Q: A tyrosine on one of the target's loops lies against this antibody Fv's heavy chain. The target is a DUF3024 domain-containing protein from Paenibacillus.

Target: MDDFTKKRIMKIMDSYTQNKVPVHLKNQIKVSYKIRGNNVTLIEERQGYKSDIWVQMPVAQFRIDEKRKWKVYWQDSKNKWHFIDDIEPNEDFETQLKIVDEGHNGMFWG

Starting design: VH: QVQLQESGAEVMKPGASVKISCKATGYTSTSKKMEWMKQRPGGGLEYIGEINLRKGVVYYNEKFKGKATFTADTSSNTAYMQLSSLTSEDSAVYYCARPYENGDYWGQGTTLTVSS VL: DIELTQSPATLSVTPGDSVSLSCRASQSLGNHLHWYQQKSHEPPRLLIKYTSKRISGIPSRFSGSGSGTDFTLSINSVETEDFGMYFCGQKVFPFATFGGGTKLEIK

Backbone model:
Amino acid sequence: MDDFTKKRIMKIMDSYTQNKVPVHLKNQIKVSYKIRGNNVTLIEERQGYKSDIWVQMPVAQFRIDEKRKWKVYWQDSKNKWHFIDDIEPNEDFETQLKIVDEGHNGMFWG
Amino acid sequence: QVQLQESGAEVMKPGASVKISCKATGYTSTSKKMEWMKQRPGGGLEYIGEINLRKGVVYYNEKFKGKATFTADTSSNTAYMQLSSLTSEDSAVYYCARPYENGDYWGQGTTLTVSS
Amino acid sequence: DIELTQSPATLSVTPGDSVSLSCRASQSLGNHLHWYQQKSHEPPRLLIKYTSKRISGIPSRFSGSGSGTDFTLSINSVETEDFGMYFCGQKVFPFATFGGGTKLEIK
């Protein structure tokens, strides 16, 4: 993605990930993101019950296509990404982020 | 069809510890969350926390941190909750549940009675 | 911490009556409010998810409405199997909370 779009996404995602977890729960749950190429990956981290190591769990991935529309993907139990066909591709990244934030019938944050 | 089977009722003395199991059978996915709830007499429900059976990660409601400890055996699709340093306030029915499928699945409940 | 306040605590009705159960949140939930039914000696059963989405197999006499902080479960023409406890619950990440419940009982 171009630098202007990347900077806008970083501003949105910095704010979102900083505010997603209530302050008093940040010792148990962390939320972050990664940008790689045209992909924005939303990540949750928690500690395992067997160790103090923080385990990364991808929540969702946003992919911008050649029509400059954001597609939303979910990751299955085998770490494979799948397009979500009942979430329409949309130019507005914040619309797609809101759908993920609201859980989309329990598909995310569950 | 998913079914959740909890371990049987327990009668315990103050200061003891107890371990409640919840086994999932039927339709399964390797990436599964299991939630735990407490229901005291009078009907109030409290969320204790959750474990991800595949990743082995946990979250505890701060009220239950130090009281409840979650573990799992992923090979048997079984989640466990240990309650430590039991008091009469721990007397309740404890449920495991699996959210975010086609409907909610709840175990039958485990009644814990803590009395001297 | 999100608090859910249910009212009334008890509704005494005759089968065939229509009723509304209220759940009020201490802060906005958007549509992240769910309704559960619990009959005596049974686990809770999810009736409605995300304010208004009826779970498969739940009769159409159950409906949910509201948004933000004020939510309602409506039962049109109560049937005898409907008596029991009703809870609202929210699962705004990462923390679930439940209301104190409304008892629906026969008059």
């Amino acid at each position: 993605m171009d630098d202007f779009t990347k900077k806008r996404i970083m501003k949105i995602m910095d704010s979102y990930t900083q505010n997603k977890v209530p302050v008093h729960l940040k010792n148990q749950i962390k939320v972050s993101y990664k940008i790689r190429g045209n992909n924005v990956t939303l990540i949750e981290e928690r500690q395992g019950y067997k160790s103090d190591i923080w385990v990364q769990m991808p929540v969702a991935q946003f992919r911008i296509d050649e029509k400059r529309k954001w597609k939303v993907y979910w990751q299955d139990s085998k770490n494979k990404w799948h397009f979500i066909d009942d979430i329409e591709p949309n130019e507005d990244f914040e619309t797609q982020l809101k759908i993920v934030d609201e859980g989309h019938n329990g598909m995310f944050w569950g | 069809q998913v079914q959740l089977q909890e371990s049987g009722a327990e009668v315990m003395k103050p200061g003891a510890s107890v371990k409640i199991s919840c086994k999932a059978t039927g339709y399964t996915s390797t990436s599964k969350k299991m939630e735990w709830m407490k229901q005291r007499p009078g009907g109030g429900l409290e969320y204790i926390g959750e474990i991800n059976l595949r990743k082995g990660v946990v979250y505890y409601n701060e009220k239950f941190k130090g009281k409840a400890t979650f573990t799992a055996d992923t090979s048997s699709n079984t989640a466990y909750m240990q309650l430590s340093s039991l008091t009469s306030e721990d007397s309740a029915v404890y449920y495991c549940a699996r959210p975010y499928e086609n409907g909610d699945y709840w175990g039958q409940g485990t009644t814990l009675t803590v009395s001297s | 911490d999100i608090e859910l306040t249910q009212s009334p605590a008890t509704l005494s009705v005759t089968p065939g009556d229509s009723v509304s159960l209220s759940c009020r949140a201490s802060q906005s939930l958007g549509n992240h409010l769910h309704w559960y039914q619990q009959k005596s000696h049974e686990p809770p059963r999810l009736l409605i998810k995300y304010t208004s989405k009826r779970i498969s197999g739940i009769p159409s006499r159950f409906s949910g409405s509201g948004s933000g902080t004020d939510f309602t479960l409506s039962i049109n023409s109560v049937e005898t199997e409907d008596f029991g406890m009703y809870f609202c619950g929210q699962k705004v990440f990462p923390f679930a909370t439940f209301g104190g419940g409304t008892k629906l009982e026969i008059k």

How should I read the answers?

A: Every structure and outcome is computed, with nothing measured at the bench. Numbering is sequential along each chain. Binder residues carry VH or VL; bare ones, like that tyrosine, Y49, are the target's. Each variant is made from, and compared with, the reference, the best design so far.

Q: VL F95, in CDR-L3, has no steady target contact. Would VL F95->L make a stronger or weaker candidate?

A: Stronger, by prediction, so it becomes the reference. The leucine has no steady contact either, leaving the gain unexplained.

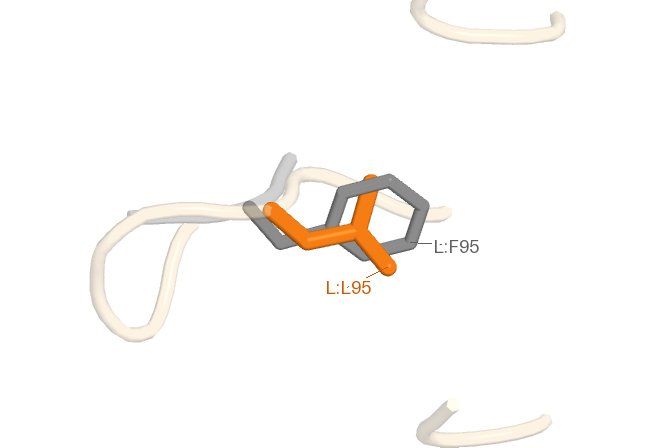
VL F95->L, with the old side chain gray and the new orange; target residues, blue elsewhere, are too distant to appear. In every panel, a dashed line is a polar contact in that particular model; the description keeps to bonds found in a majority of the models.

Q: In CDR-H2, VH K55 touches M57, and VH Y59 touches L25, Q28 and I29. Does binding rise after VH K55->M and VH Y59->F?

A: Yes, predicted binding rises, and both carry forward. The contacts persist. Shedding a charge and a hydroxyl may suit these largely hydrophobic partners, though neither mutation is isolated.

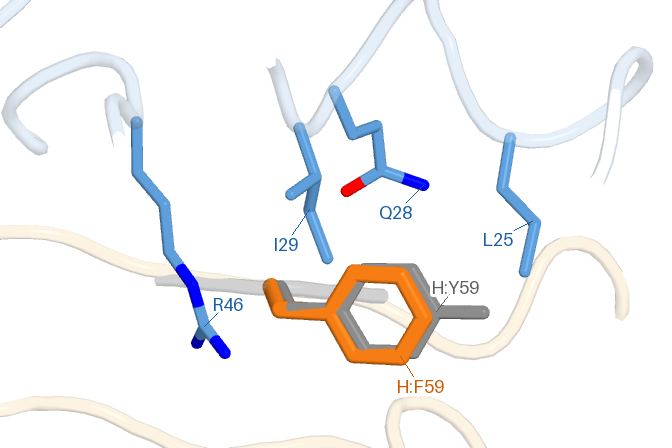
VH Y59->F beside L25, Q28, I29 and R46.

Q: VH T30 has no steady contact, VH V58 hydrogen-bonds backbone to backbone with Q47, and VH F59 meets L25, Q28 and I29. Do VH T30->S, VH V58->P and VH F59->Y weaken the interaction?

A: Yes, greatly, in the prediction, and no reliable pose emerges. Proline lacks a backbone NH and might disrupt the pairing with Q47, but the other mutations could contribute.

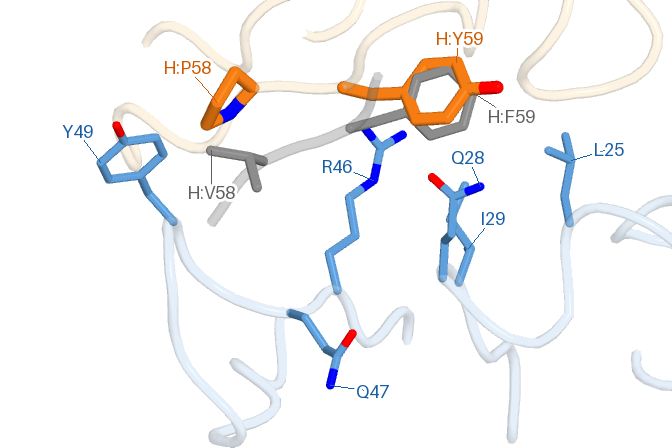
VH F59->Y and VH V58->P near L25, Q28, I29, Q47 and Y49.

Q: VH M55 touches M57, while VL F93 nestles among K20, I29, E44 and W109. What do VH M55->K and VL F93->L do?

A: They weaken predicted binding. Lysine still reaches M57, but leucine touches only P22, and neighboring contacts shift. Losing the aromatic ring's packing is a plausible cause.

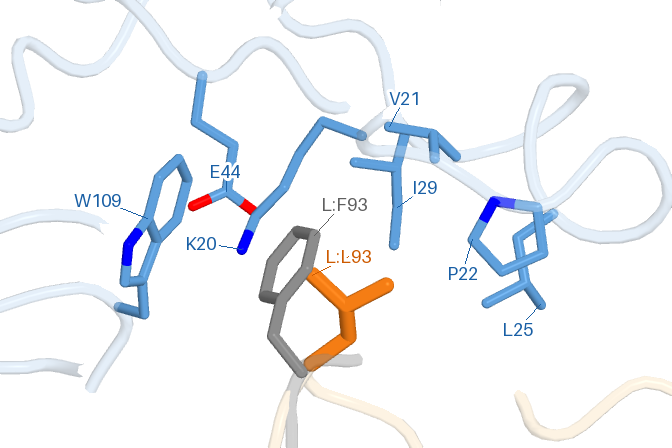
VL F93->L with K20, P22, I29, E44 and W109.

Q: VH G56 and VH V58 make backbone hydrogen bonds with Y49 and Q47, respectively. Would VH G56->P with VH V58->I be a stronger or weaker candidate?

A: Far weaker, as modelled. The bonds survive and both new side chains touch Y49, so contacts don't explain it. Proline may strain a backbone shape that glycine adopts easily.

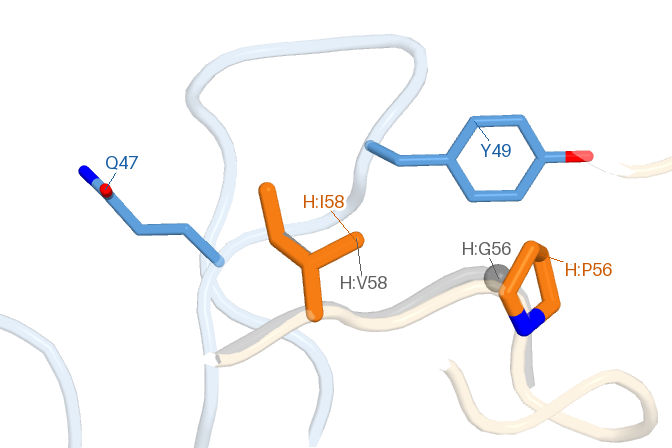
VH V58->I and VH G56->P beside Q47 and Y49.

Q: Take VL F93->L alone, at the site lined by K20, I29, E44 and W109. Does binding rise?

A: No, it is predicted to fall. Leucine again meets only P22, VL P94 loses L25, and VH K33 loses its hydrogen bond to G110's backbone. This mutation suffices for a loss, probably because leucine cannot span the site as the ring does.

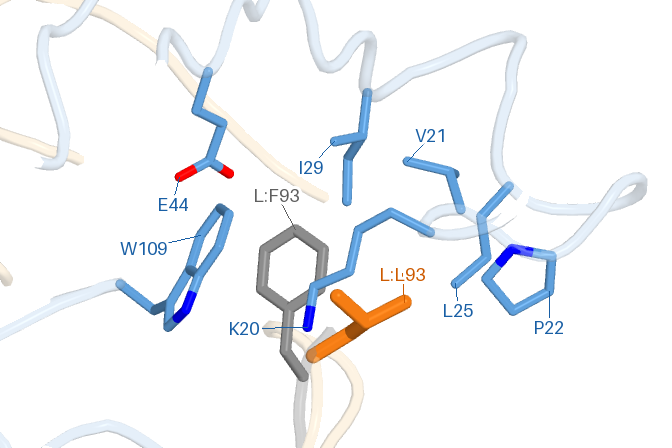
VL F93->L near K20, P22, L25, I29, E44 and W109.

Q: VH V57 contacts R46, Q47, V55 and M57. VL Y50 rests on N105 and hydrogen-bonds to G106's backbone. VL P94 touches P22, L25 and I29. Do VH V57->I, VL Y50->S and VL P94->V weaken the interaction?

A: Yes, the modelled interaction weakens. Isoleucine loses Q47, serine only grazes N105 and G106, and valine keeps just I29. Each may fit less snugly, but their effects cannot be separated.

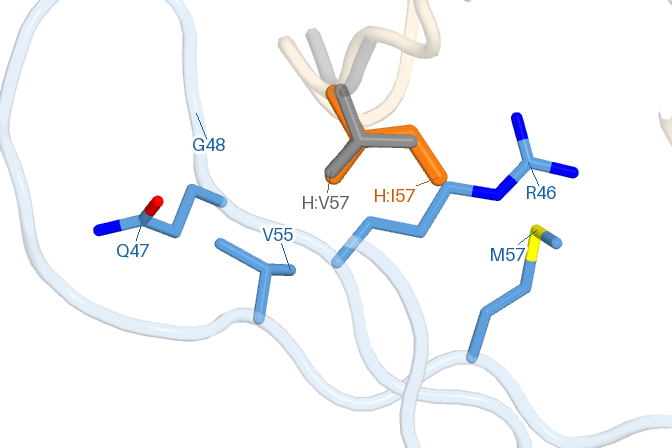
VH V57->I among R46, Q47, V55 and M57.

Q: VH T30, in CDR-H1, has no steady partner on the target. What does VH T30->V do?

A: Nothing notable; predicted binding holds steady and the reference stays. Valine also makes no lasting contact, which probably explains the indifference.

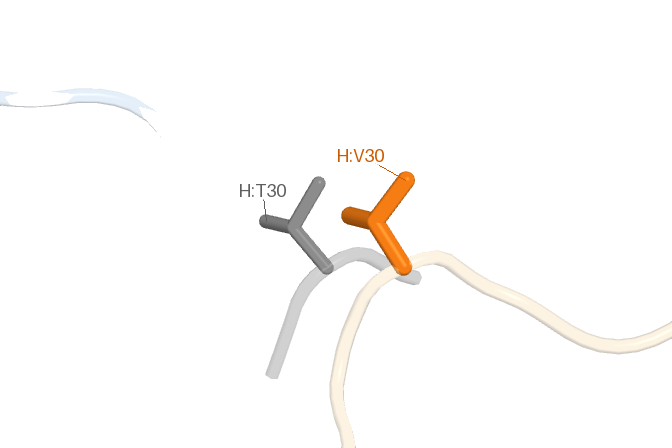
VH T30->V, the old binder overlaid on the new pose, with no target residue nearby.

Q: VH S31 and VH N102 lack steady contacts, and VH M55 touches M57. Would VH S31->N, VH M55->F and VH N102->D make a stronger or weaker candidate?

A: Stronger, the prediction suggests, and this becomes the reference. Phenylalanine covers V55, M57 and P58, while neighboring VH R54 gains hydrogen bonds to Q75, N79 and D76's backbone. The ring may fill that hydrophobic patch and position the arginine. The other new residues make no steady contact, yet could contribute.

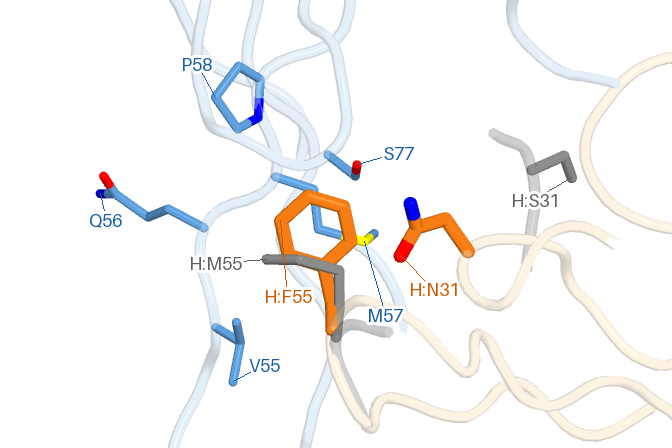
VH M55->F and VH S31->N, with V55, M57, P58 and S77.

Q: VH V58 pairs with Q47's backbone, and VL Y50 engages N105 and G106. Does binding rise after VH V58->T and VL Y50->R?

A: No, computed binding falls. Threonine keeps the pairing; arginine keeps N105 but loses the G106 hydrogen bond. That may matter, as might placing a polar side chain at VH 58.

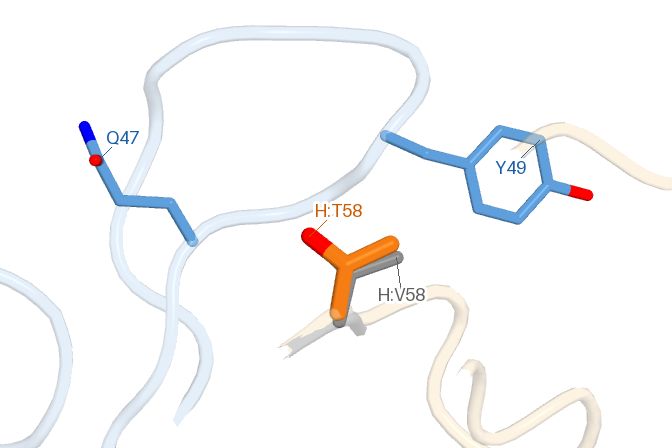
VH V58->T beside Q47 and Y49.

Q: VH G56 bonds to Y49, VL Y50 engages N105 and G106, and VL F93 meets K20, I29, E44 and W109. Do VH G56->S, VL Y50->Q and VL F93->L weaken the interaction?

A: Yes, by prediction. Serine keeps the backbone bond and leans on Y49, glutamine loses G106, and leucine retains only W109. Since that leucine is unfavorable alone, the others are hard to judge.

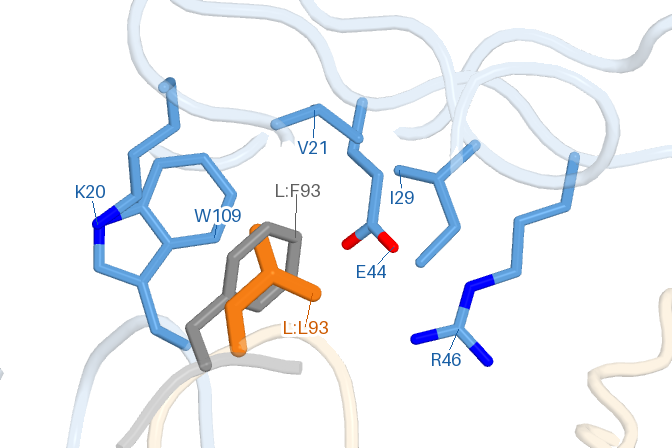
VL F93->L with K20, I29, E44 and W109.

Q: VH N31 has no steady contact; VH F55 covers V55, M57 and P58. What do VH N31->A and VH F55->L do?

A: They weaken modelled binding. Alanine makes no steady contact, leucine reaches only M57, and VH R54 loses its hydrogen bonds. This fits the ring supporting the arginine, although VH 31 changes here too.

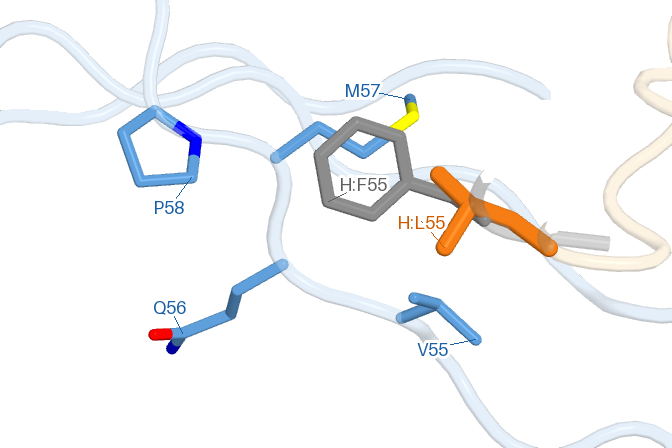
VH F55->L beside V55, M57 and P58.

Q: VH R54 touches S77 and hydrogen-bonds to Q75, D76 and N79. VH F59 meets L25, Q28, I29 and R46. Would VH R54->Q with VH F59->Y be a stronger or weaker candidate?

A: Weaker, it is predicted. Glutamine keeps only S77, and tyrosine loses L25. Arginine's reach and hydrogen-bond donors may be missed, and the hydroxyl may suit its hydrophobic surroundings poorly.

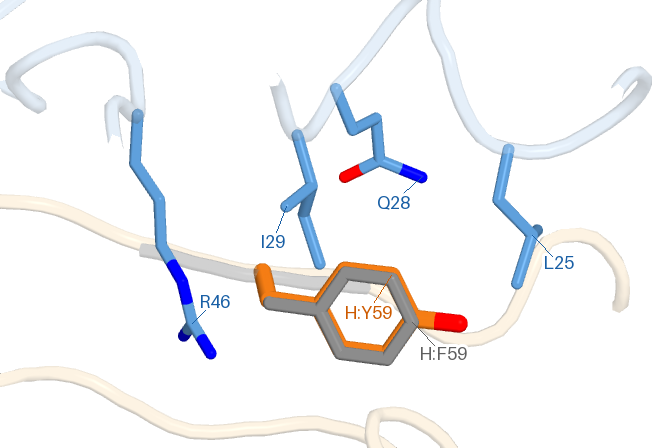
VH F59->Y among L25, Q28, I29 and R46.

Q: VH E50 forms a salt bridge with R46. Does binding rise after VH E50->D?

A: No, predicted binding stays flat, and the reference stands. The shorter acid keeps the bridge, apparently enough even though VH F59 loses R46 and VH K65 loses Q28.

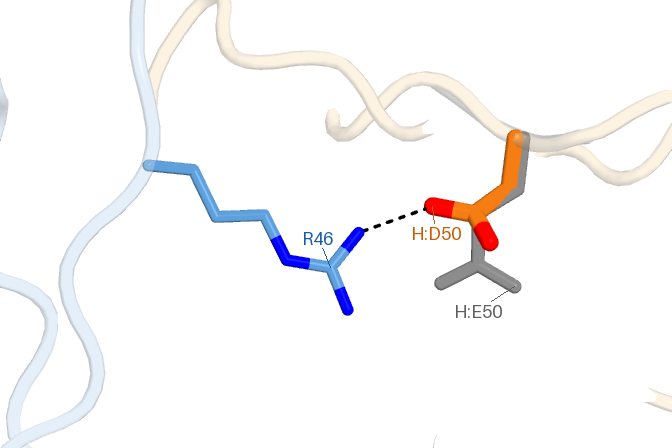
VH E50->D facing R46.

Q: VH I51 rests against Y49, VH G56 bonds to its backbone, and VL F93 meets K20, I29, E44 and W109. Do VH I51->V, VH G56->Y and VL F93->L weaken the interaction?

A: Yes, as computed. Both new VH residues touch Y49 and the backbone bond holds, but leucine meets only P22, and VL P94 loses P22 and L25. The leucine could account for the decline.

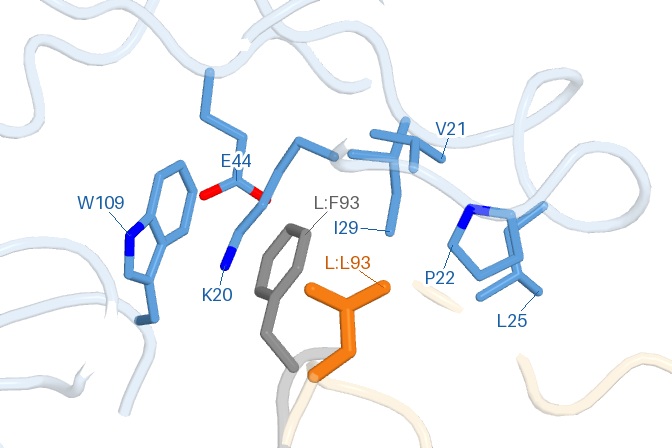
VL F93->L near K20, P22, L25, I29, E44 and W109.

Q: VH R54 engages Q75, D76, S77 and N79, and VL F93 contacts K20, I29, E44 and W109. What do VH R54->Q and VL F93->K do?

A: They weaken predicted binding. Glutamine again loses the hydrogen bonds. Lysine keeps W109 but brings its positive charge near R46, probably adding repulsion to lost packing.

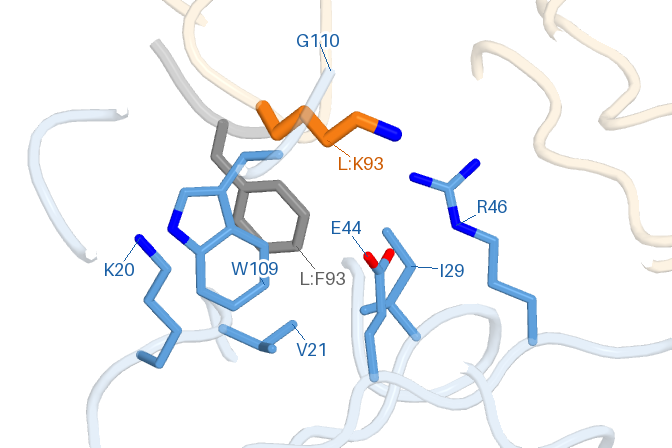
VL F93->K with K20, I29, E44, R46 and W109.

Q: Which design is best overall?

A: The one carrying VH S31->N, VH K55->F, VH Y59->F, VH N102->D and VL F95->L. It is predicted to bind far better than the start, with a confidently modelled interface.

Final design: VH: QVQLQESGAEVMKPGASVKISCKATGYTSTNKKMEWMKQRPGGGLEYIGEINLRFGVVFYNEKFKGKATFTADTSSNTAYMQLSSLTSEDSAVYYCARPYEDGDYWGQGTTLTVSS VL: DIELTQSPATLSVTPGDSVSLSCRASQSLGNHLHWYQQKSHEPPRLLIKYTSKRISGIPSRFSGSGSGTDFTLSINSVETEDFGMYFCGQKVFPLATFGGGTKLEIK

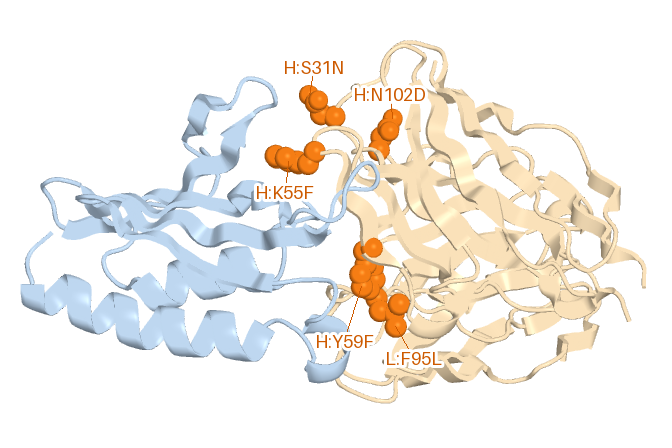
The final complex, target pale blue and binder pale orange, with side chains changed from the start as orange spheres.

Q: What does this target want from a binder?

A: The predictions favor phenylalanine at VL 93, between I29 and W109, the best-isolated preference. Evidence from combined mutations also favors phenylalanine at VH 55 over V55, M57 and P58, and at VH 59 against L25 and I29. Polar partners are arginine at VH 54 for Q75, D76 and N79, either acid at VH 50 for R46, and tyrosine at VL 50 for G106. The favored design keeps VH G56, VH V57 and VH V58 along Q47 and Y49, and VL P94 by L25. The predictions argue against leucine at VL 93 and, less conclusively, against lysine there or proline at VH 56 or VH 58.